Researcher: The target is transcription elongation factor GreA from Candidatus Roizmanbacteria, possibly a single domain of it: MKKVQLTKDGYDALEKEHLELVNLKKQKAIDRLQKARAMGDLSENSEYSAAKEDLAFIEGRIRELETLLKQAEIVNQKQANGKINIGCKVTVLKDGTKEIYTIVGEFEANPMEKKLSATSPIGKALLGKKIGETVKVDVPVGKLTYQIIDIKNG

The starting design is an 89-residue minibinder: SREEEIRRLIRELLEVAVILYGNPFFKYAVISKAREIARKARRLRGPRAREILRLLEELIELVREMKSPYEPPNERIKAVYRALKRAIR

Co-folded model of the target and the binder:
Amino acid sequence: MKKVQLTKDGYDALEKEHLELVNLKKQKAIDRLQKARAMGDLSENSEYSAAKEDLAFIEGRIRELETLLKQAEIVNQKQANGKINIGCKVTVLKDGTKEIYTIVGEFEANPMEKKLSATSPIGKALLGKKIGETVKVDVPVGKLTYQIIDIKNG
Amino acid sequence: SREEEIRRLIRELLEVAVILYGNPFFKYAVISKAREIARKARRLRGPRAREILRLLEELIELVREMKSPYEPPNERIKAVYRALKRAIR
């Protein structure tokens, strides 16, 4: 069975999401489903179906997280020596605009915090690169070009 | 305004798609954000709002159909993302 490599922070984040789903979001979805079922008319057809799908989605996510946490192996961050590695804060020039990403483990990605997974296509392209290098990556919105302008150890 | 809020949320969706592409949480995050935007877009009227809603619903279906969160993006998903980007210009 393949182990999932995570930082300690990554493991804690997945555990927090799991608790939120189990303790809050699942119950809200169950309440929504029960309310939709009790109404019993046109609203029941569309709202009941939506509530069922939402609950199934949450339950699937819970199962996925439980599998990931069971298979998790917490690893120490490797210290970068002039090259991008997990734990680094990387400043890039993306299409003329500066962006700062923190390179994190496979399941620690967080768009709101600019945490970019090392196993994603963008993360893989950045790993091992040095200041001054340019990478091109095919992503859902098109092709992006990143020029690496700074690397800081996390 | 409601239109500005929806534009901001779609920009966030596009950013989610970039950062989480190839991540096991890609499907969950994209579908959740798209559903949030769709709920708000249903309160608007006009051809732009209808187009955004149709695109969001198509995106949800396409992403749900992905066999794996590690699957490369297909051309249909790319086309929907491009159309969403154009609709919020």

Where is the site?

Modeller: It spans the target's helical residues around Glu53 and Phe57, and strands and loops between Tyr101 and Tyr146. The starting binder has no reliable pose. All structures and binding effects here are inferred by computation, not observed.

Researcher: What does S32M, in the binder's second helix, do?

Modeller: The predicted effect is neutral, so the starting sequence remains the working design. Neither serine nor methionine gives a dependable pose from which to read contacts.

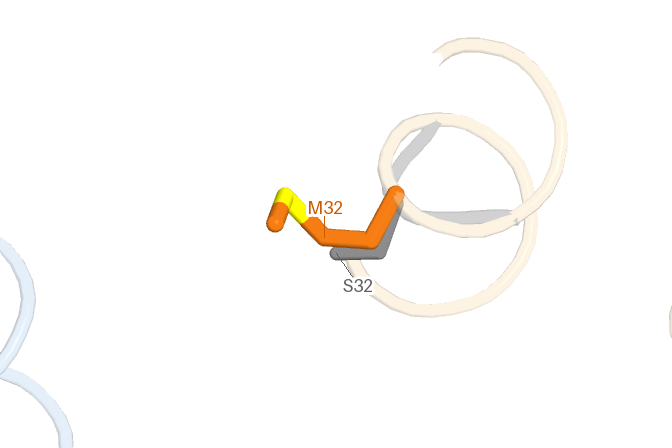
S32M is shown with no target residue near enough to draw; close-ups use gray for old side chains, orange for new and blue for the target. Each close-up shows one of several predicted models, with close polar atoms joined by dashes; the text goes by what most predictions agree on, which may be fewer bonds.

Researcher: And E36R+Y81F, in the second and fourth helices?

Modeller: This variant is superior by the score and becomes the working design. A pose emerges, with Phe81 against the target's Pro140 and Val141, while Arg36 finds no lasting partner. Dropping the hydroxyl may suit that nonpolar patch, though neither mutation is tested alone.

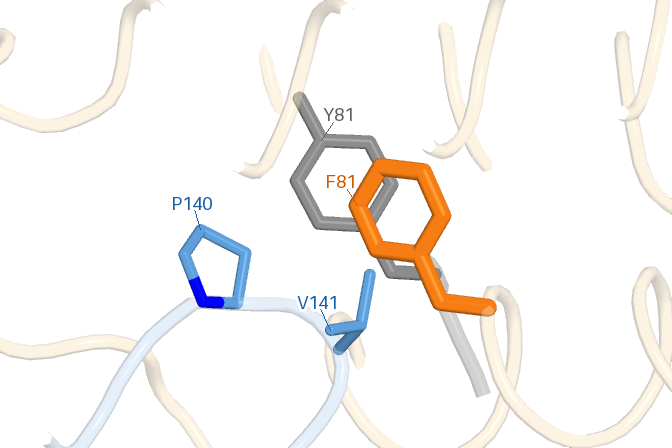
Y81F with target Pro140 and Val141.

Researcher: What about N23Y, in the loop after the first helix?

Modeller: Its predicted effect is negative, and it is dropped. Asn23 hydrogen-bonds to the backbone of target Glu106. Tyrosine bonds to the Phe107 backbone instead and rests on target Phe107 and Ala109. Despite the added packing, the ring may be too bulky for this loop.

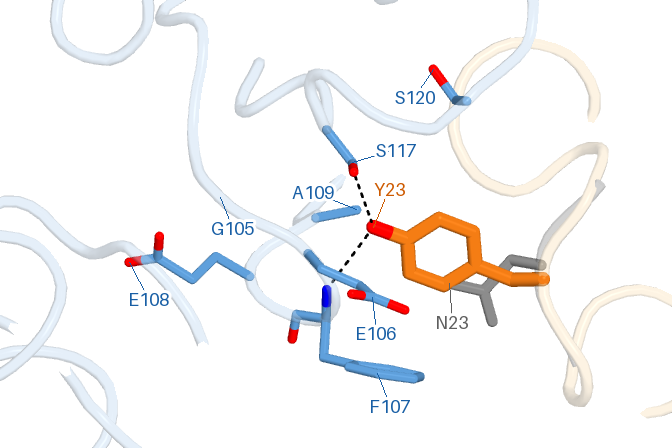
N23Y with target residues including Glu106, Phe107 and Ala109.

Researcher: How does L14F, in the first helix, fare?

Modeller: It is superior by the score and is kept. Both side chains lie on target Val141, which the larger ring may cover better. Elsewhere, binder Pro73 gains contact with target Asp138, and binder Glu15 stops packing on target Lys114.

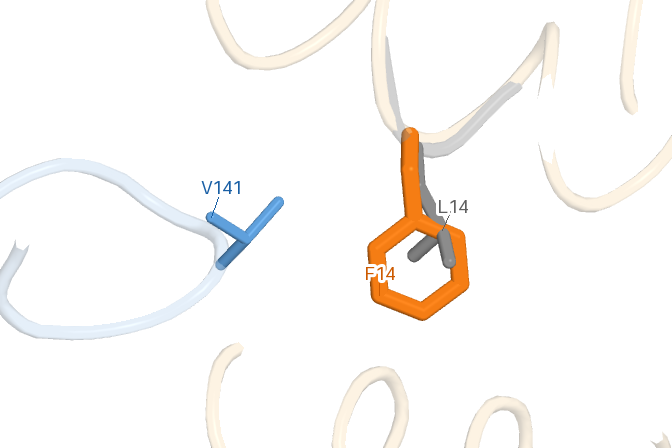
L14F with target Val141.

Researcher: What comes of I19M+F26Y+P73V?

Modeller: The predicted effect is strongly negative, so none is retained. In the first helix, Met19 keeps isoleucine's target partners, Tyr101, Pro111, Lys114 and Leu116. In the second, Tyr26 still meets target Pro140. Loop position 73 shifts from target Asp138 and Val139 to Val139 and Pro140. Such modest changes don't explain the drop.

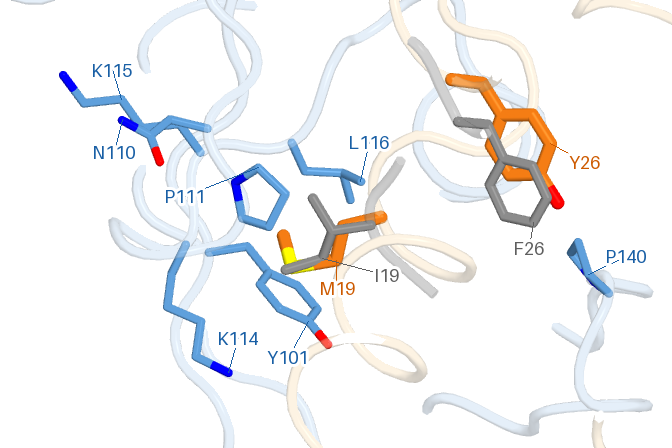
I19M and F26Y with target residues including Tyr101, Pro111, Leu116 and Pro140.

Researcher: And E12P+A17E+Y28W?

Modeller: The variant is far inferior by the score and is discarded. Previously Glu12 had no stable contact, Ala17 grazed target Pro140 and Val141, and Tyr28 lay on target Phe57. Now no reliable pose remains. Proline may disrupt the first helix, or glutamate may put charge against a nonpolar patch, and the tryptophan's role can't be separated.

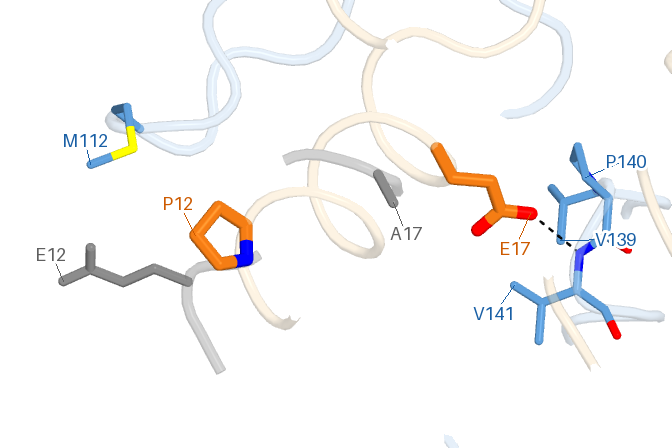
A17E and E12P with target Met112, Val139, Pro140 and Val141.

Researcher: What happens with L20G+S32M?

Modeller: The predicted effect is positive, and both enter the working design. Leu20, in the first helix, covered target Ala109 and Pro111, whereas glycine only brushes Pro111. Binder Phe25 leaves target Arg61 and takes over that surface, so removing the leucine plausibly makes room. Met32 also reaches target Glu53, which serine did not, and either mutation could contribute.

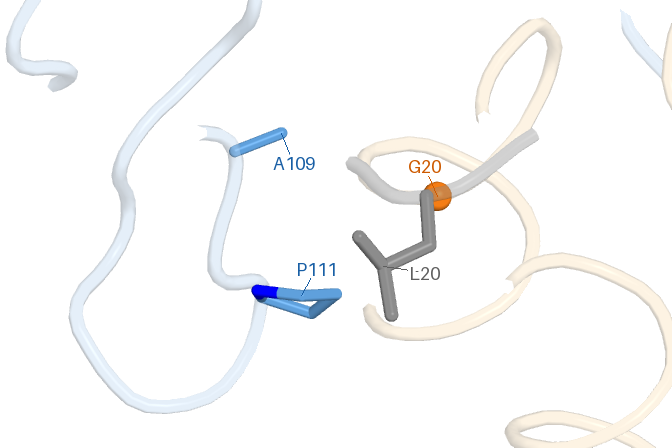
L20G with target Ala109 and Pro111.

Researcher: How about F26I alone, in the second helix?

Modeller: By the score it is far inferior, so Phe26 stays. Isoleucine loses the ring's contact with target Pro140, and binder Phe25 slips from target Ala109 and Pro111 to Arg61 and Glu64. Aromatic rings stack well on proline, and a shorter, branched side chain probably can't substitute.

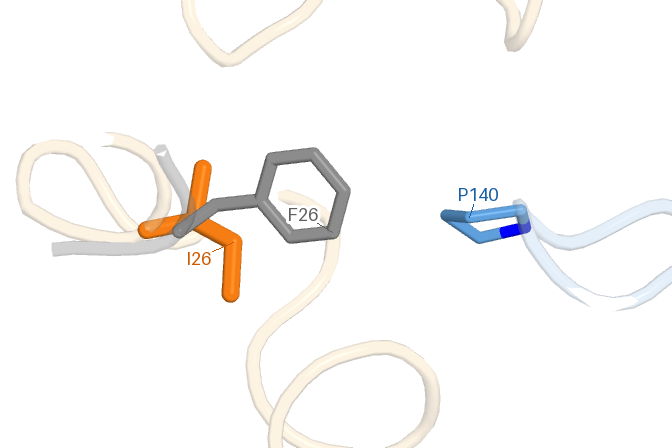
F26I with target Pro140.

Researcher: What does I19L+N74S give?

Modeller: A negative predicted effect, leaving the working design unchanged. Leu19 holds target Tyr101, Pro111 and Lys114 but loses Leu116, and binder Pro73 loses target Asp138. Loop position 74 has no steady partner either way. The reduced packing may be the cost.

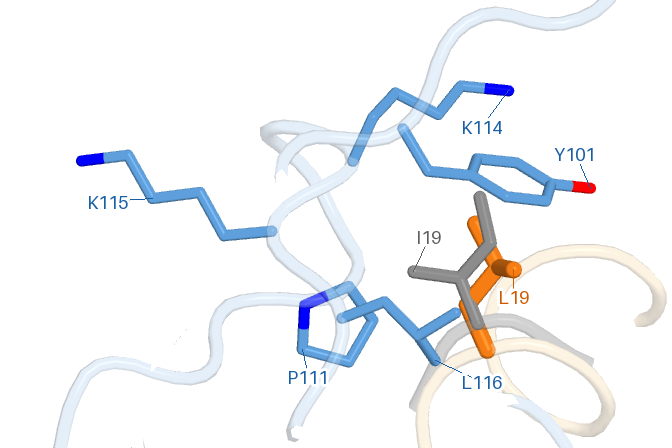
I19L with target residues including Tyr101, Pro111, Lys114 and Leu116.

Researcher: And P73A+I77Q, in the last loop and fourth helix?

Modeller: That pair is much inferior by the score and is set aside. Pro73 spans target Asp138, Val139 and Pro140, but alanine reaches only Pro140. Gln77 loses isoleucine's light touch on Pro140. Binder Phe26 also leaves Pro140, and binder Lys78 loses its salt bridge to Asp138, suggesting this whole edge loosens.

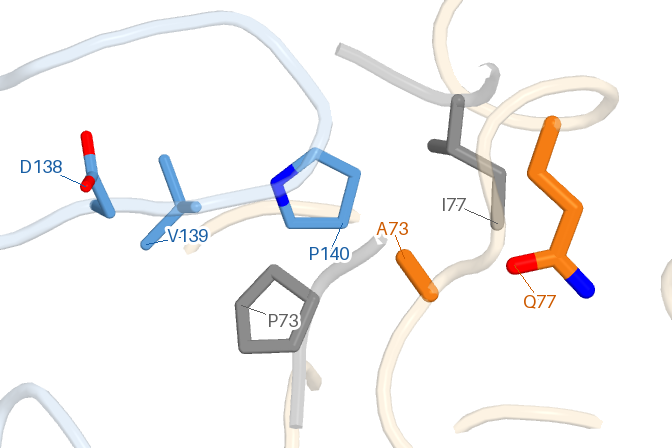
P73A and I77Q with target Asp138, Val139 and Pro140.

Researcher: What about I77R by itself?

Modeller: The predicted effect is sharply negative, and Ile77 remains. Arginine grazes target Pro140 as isoleucine does, and binder Arg64 even gains a salt bridge to target Glu53. The contacts don't account for the loss, though with the glutamine variant it suggests this position prefers a nonpolar residue.

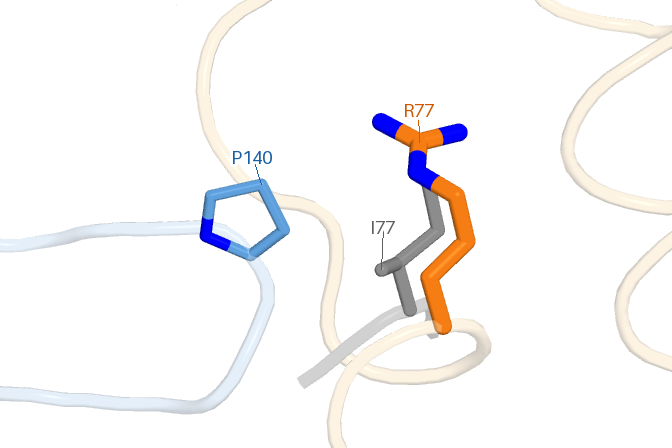
I77R with target Pro140.

Researcher: How does I19M+Y21D+G22V turn out?

Modeller: It is far inferior by the score and goes no further. The pose becomes unreliable. Beforehand, loop residue Tyr21 rested on target Pro121, Val139 and Pro140, and Gly22 skimmed target Ser120 and Pro121. Aspartate may strip that packing, or valine may crowd the turn. Met19 was compatible with a pose earlier, making it a less likely cause.

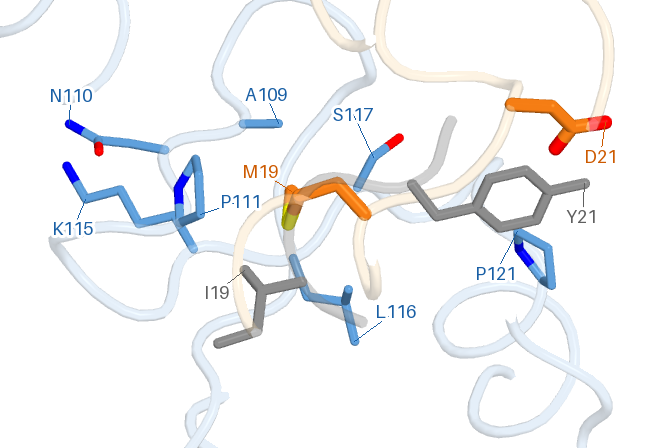
I19M and Y21D with target residues including Pro111, Leu116 and Pro121.

Researcher: And the loop mutations N23A+Y70D?

Modeller: Their predicted effect is positive, and the working design takes both. Asn23 by now only skims target Ala109, Ser117 and Ser120, and alanine just brushes Ala109. Neither residue at 70 has a steady partner here. A small residue at 23 would fit the tyrosine result, but the contacts offer no clear explanation.

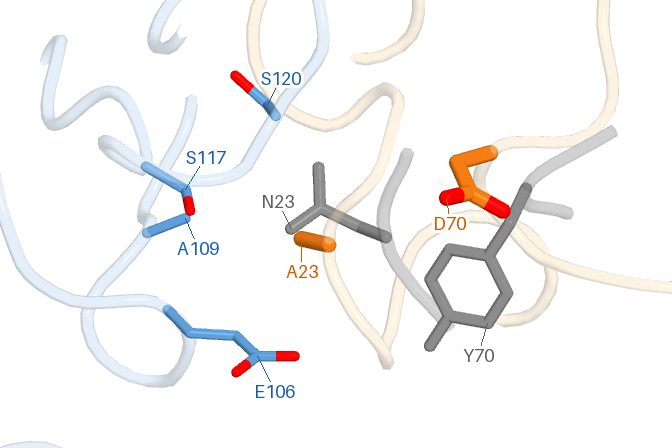
N23A and Y70D with target Glu106, Ala109, Ser117 and Ser120.

Researcher: What does F25S+F26I do in the second helix?

Modeller: The score makes it far inferior, so both rings stay. Position 25 lets go of target Ala109 and Pro111, and position 26 of Pro140. Since F26I alone is already very costly, serine's share is unknown.

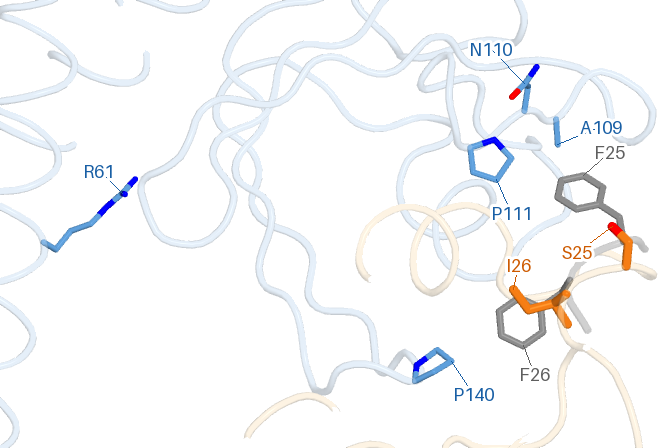
F25S and F26I with target residues including Ala109, Pro111 and Pro140.

Researcher: And E12Y+A17N in the first?

Modeller: A large negative effect is predicted, and neither is adopted. Tyr12 meets target Met112, as Glu12 now does. Asn17 presses on target Val141, which alanine only grazed, and binder Phe25 moves from target Ala109 and Pro111 to Arg61. As with glutamate, a larger polar residue at 17 may fit poorly, but position 12 changes both times too.

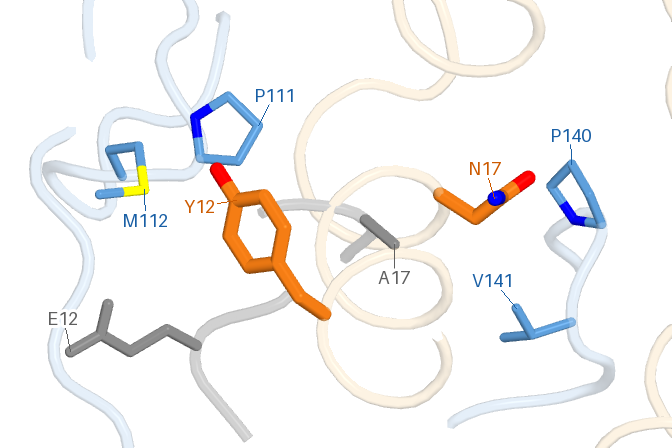
A17N and E12Y with target Pro111, Met112, Pro140 and Val141.

Researcher: What about E15I+I19L+N74S?

Modeller: This variant is superior by the score and becomes the working design. Glu15, in the first helix, formed a salt bridge with target Lys114 but sat near the like-charged target Glu99. Isoleucine removes that repulsion and packs against target Pro111 and Met112. Leu19 again loses target Leu116, and Ser74 has no steady contact. That pair was unfavorable earlier, so E15I probably drives the gain, although the surrounding sequence has since changed.

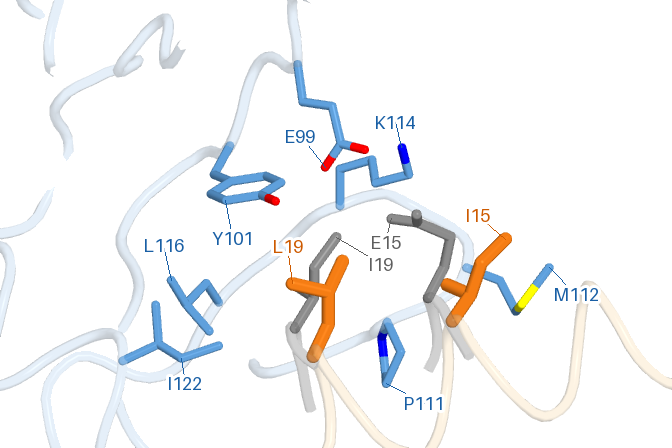
I19L and E15I with target residues including Glu99, Pro111, Met112 and Lys114.

Researcher: How does F25V+F81V compare?

Modeller: Its predicted effect is heavily negative, and it is rejected. Val25 hardly reaches target Ala109 and Pro111, while Val81 keeps target Val141 but loses Pro140. Binder Ile15 also leaves target Pro111 and Met112. Valine seems too small to replace these rings, and new contacts with target Phe57 don't compensate.

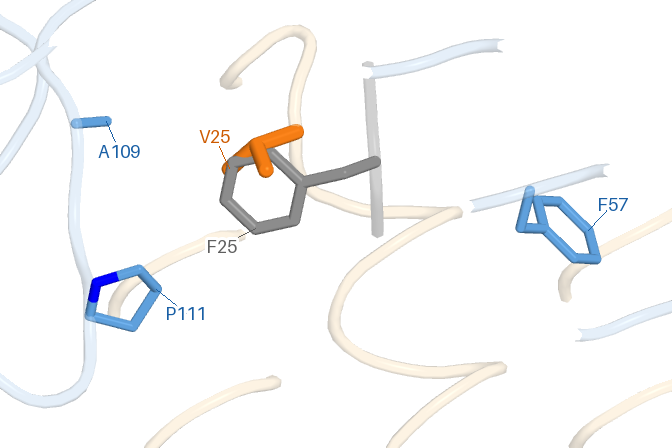
F25V with target Phe57, Ala109 and Pro111.

Researcher: And F26P+Y28L?

Modeller: It is far inferior by the score and is not kept. Leu28 preserves tyrosine's contact with target Phe57, but Pro26 loses target Pro140. Binder Phe25 comes off target Ala109 and Pro111, and binder Val18 off target Leu144. Proline removes the aromatic ring and may also distort the second helix.

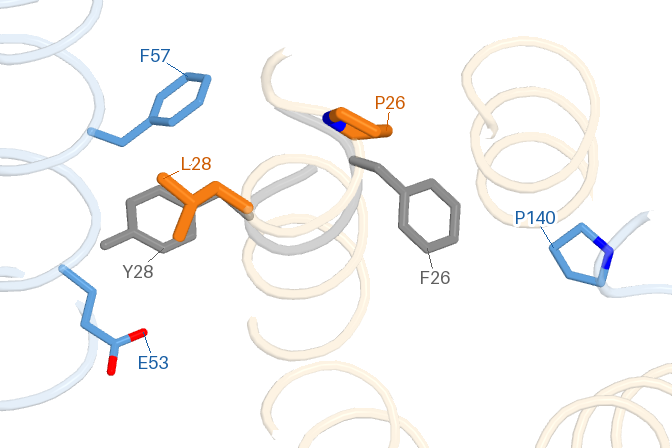
Y28L and F26P with target Glu53, Phe57 and Pro140.

Researcher: Which design is best overall?

Modeller: The one carrying L14F+E15I+I19L+L20G+N23A+S32M+E36R+Y70D+N74S+Y81F. It is far superior to the start by the score, with a confidently predicted interface: SREEEIRRLIRELFIVAVLGYGAPFFKYAVIMKARRIARKARRLRGPRAREILRLLEELIELVREMKSPDEPPSERIKAVFRALKRAIR

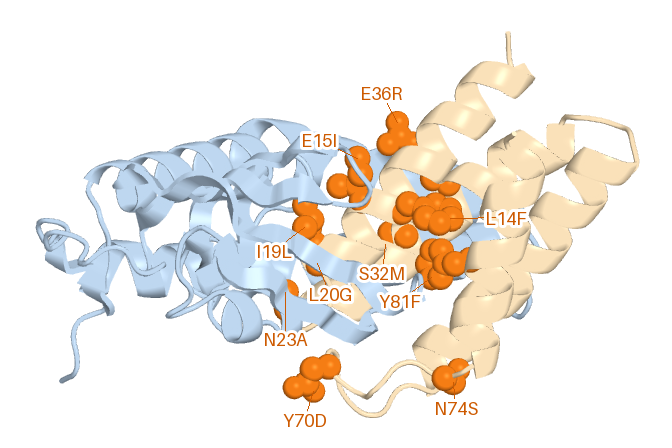
The final complex, with the target pale blue, the binder pale orange and side chains that differ from the start as orange spheres.

Researcher: What does this target want from a binder?

Modeller: The predictions favor nonpolar coverage of two patches. Around target Pro140 and Val141, that means aromatic binder residues at 14, 21, 26 and 81, supported by Val18, Pro73 and Ile77. Around target Pro111, it means Phe25 and aliphatic residues at 15 and 19, with Gly20 apparently leaving room. Farther out, binder Tyr28 rests on target Phe57, binder Arg35 and Arg64 pair with target Glu53, and binder Lys78 pairs with target Asp138.

The predictions disfavor replacing Phe26, putting arginine at 77 or adding a bulky ring at 23. Less certainly, because the mutations come in groups, they argue against shrinking the other rings, larger polar residues at 17, an acid at 15 and prolines within the helices.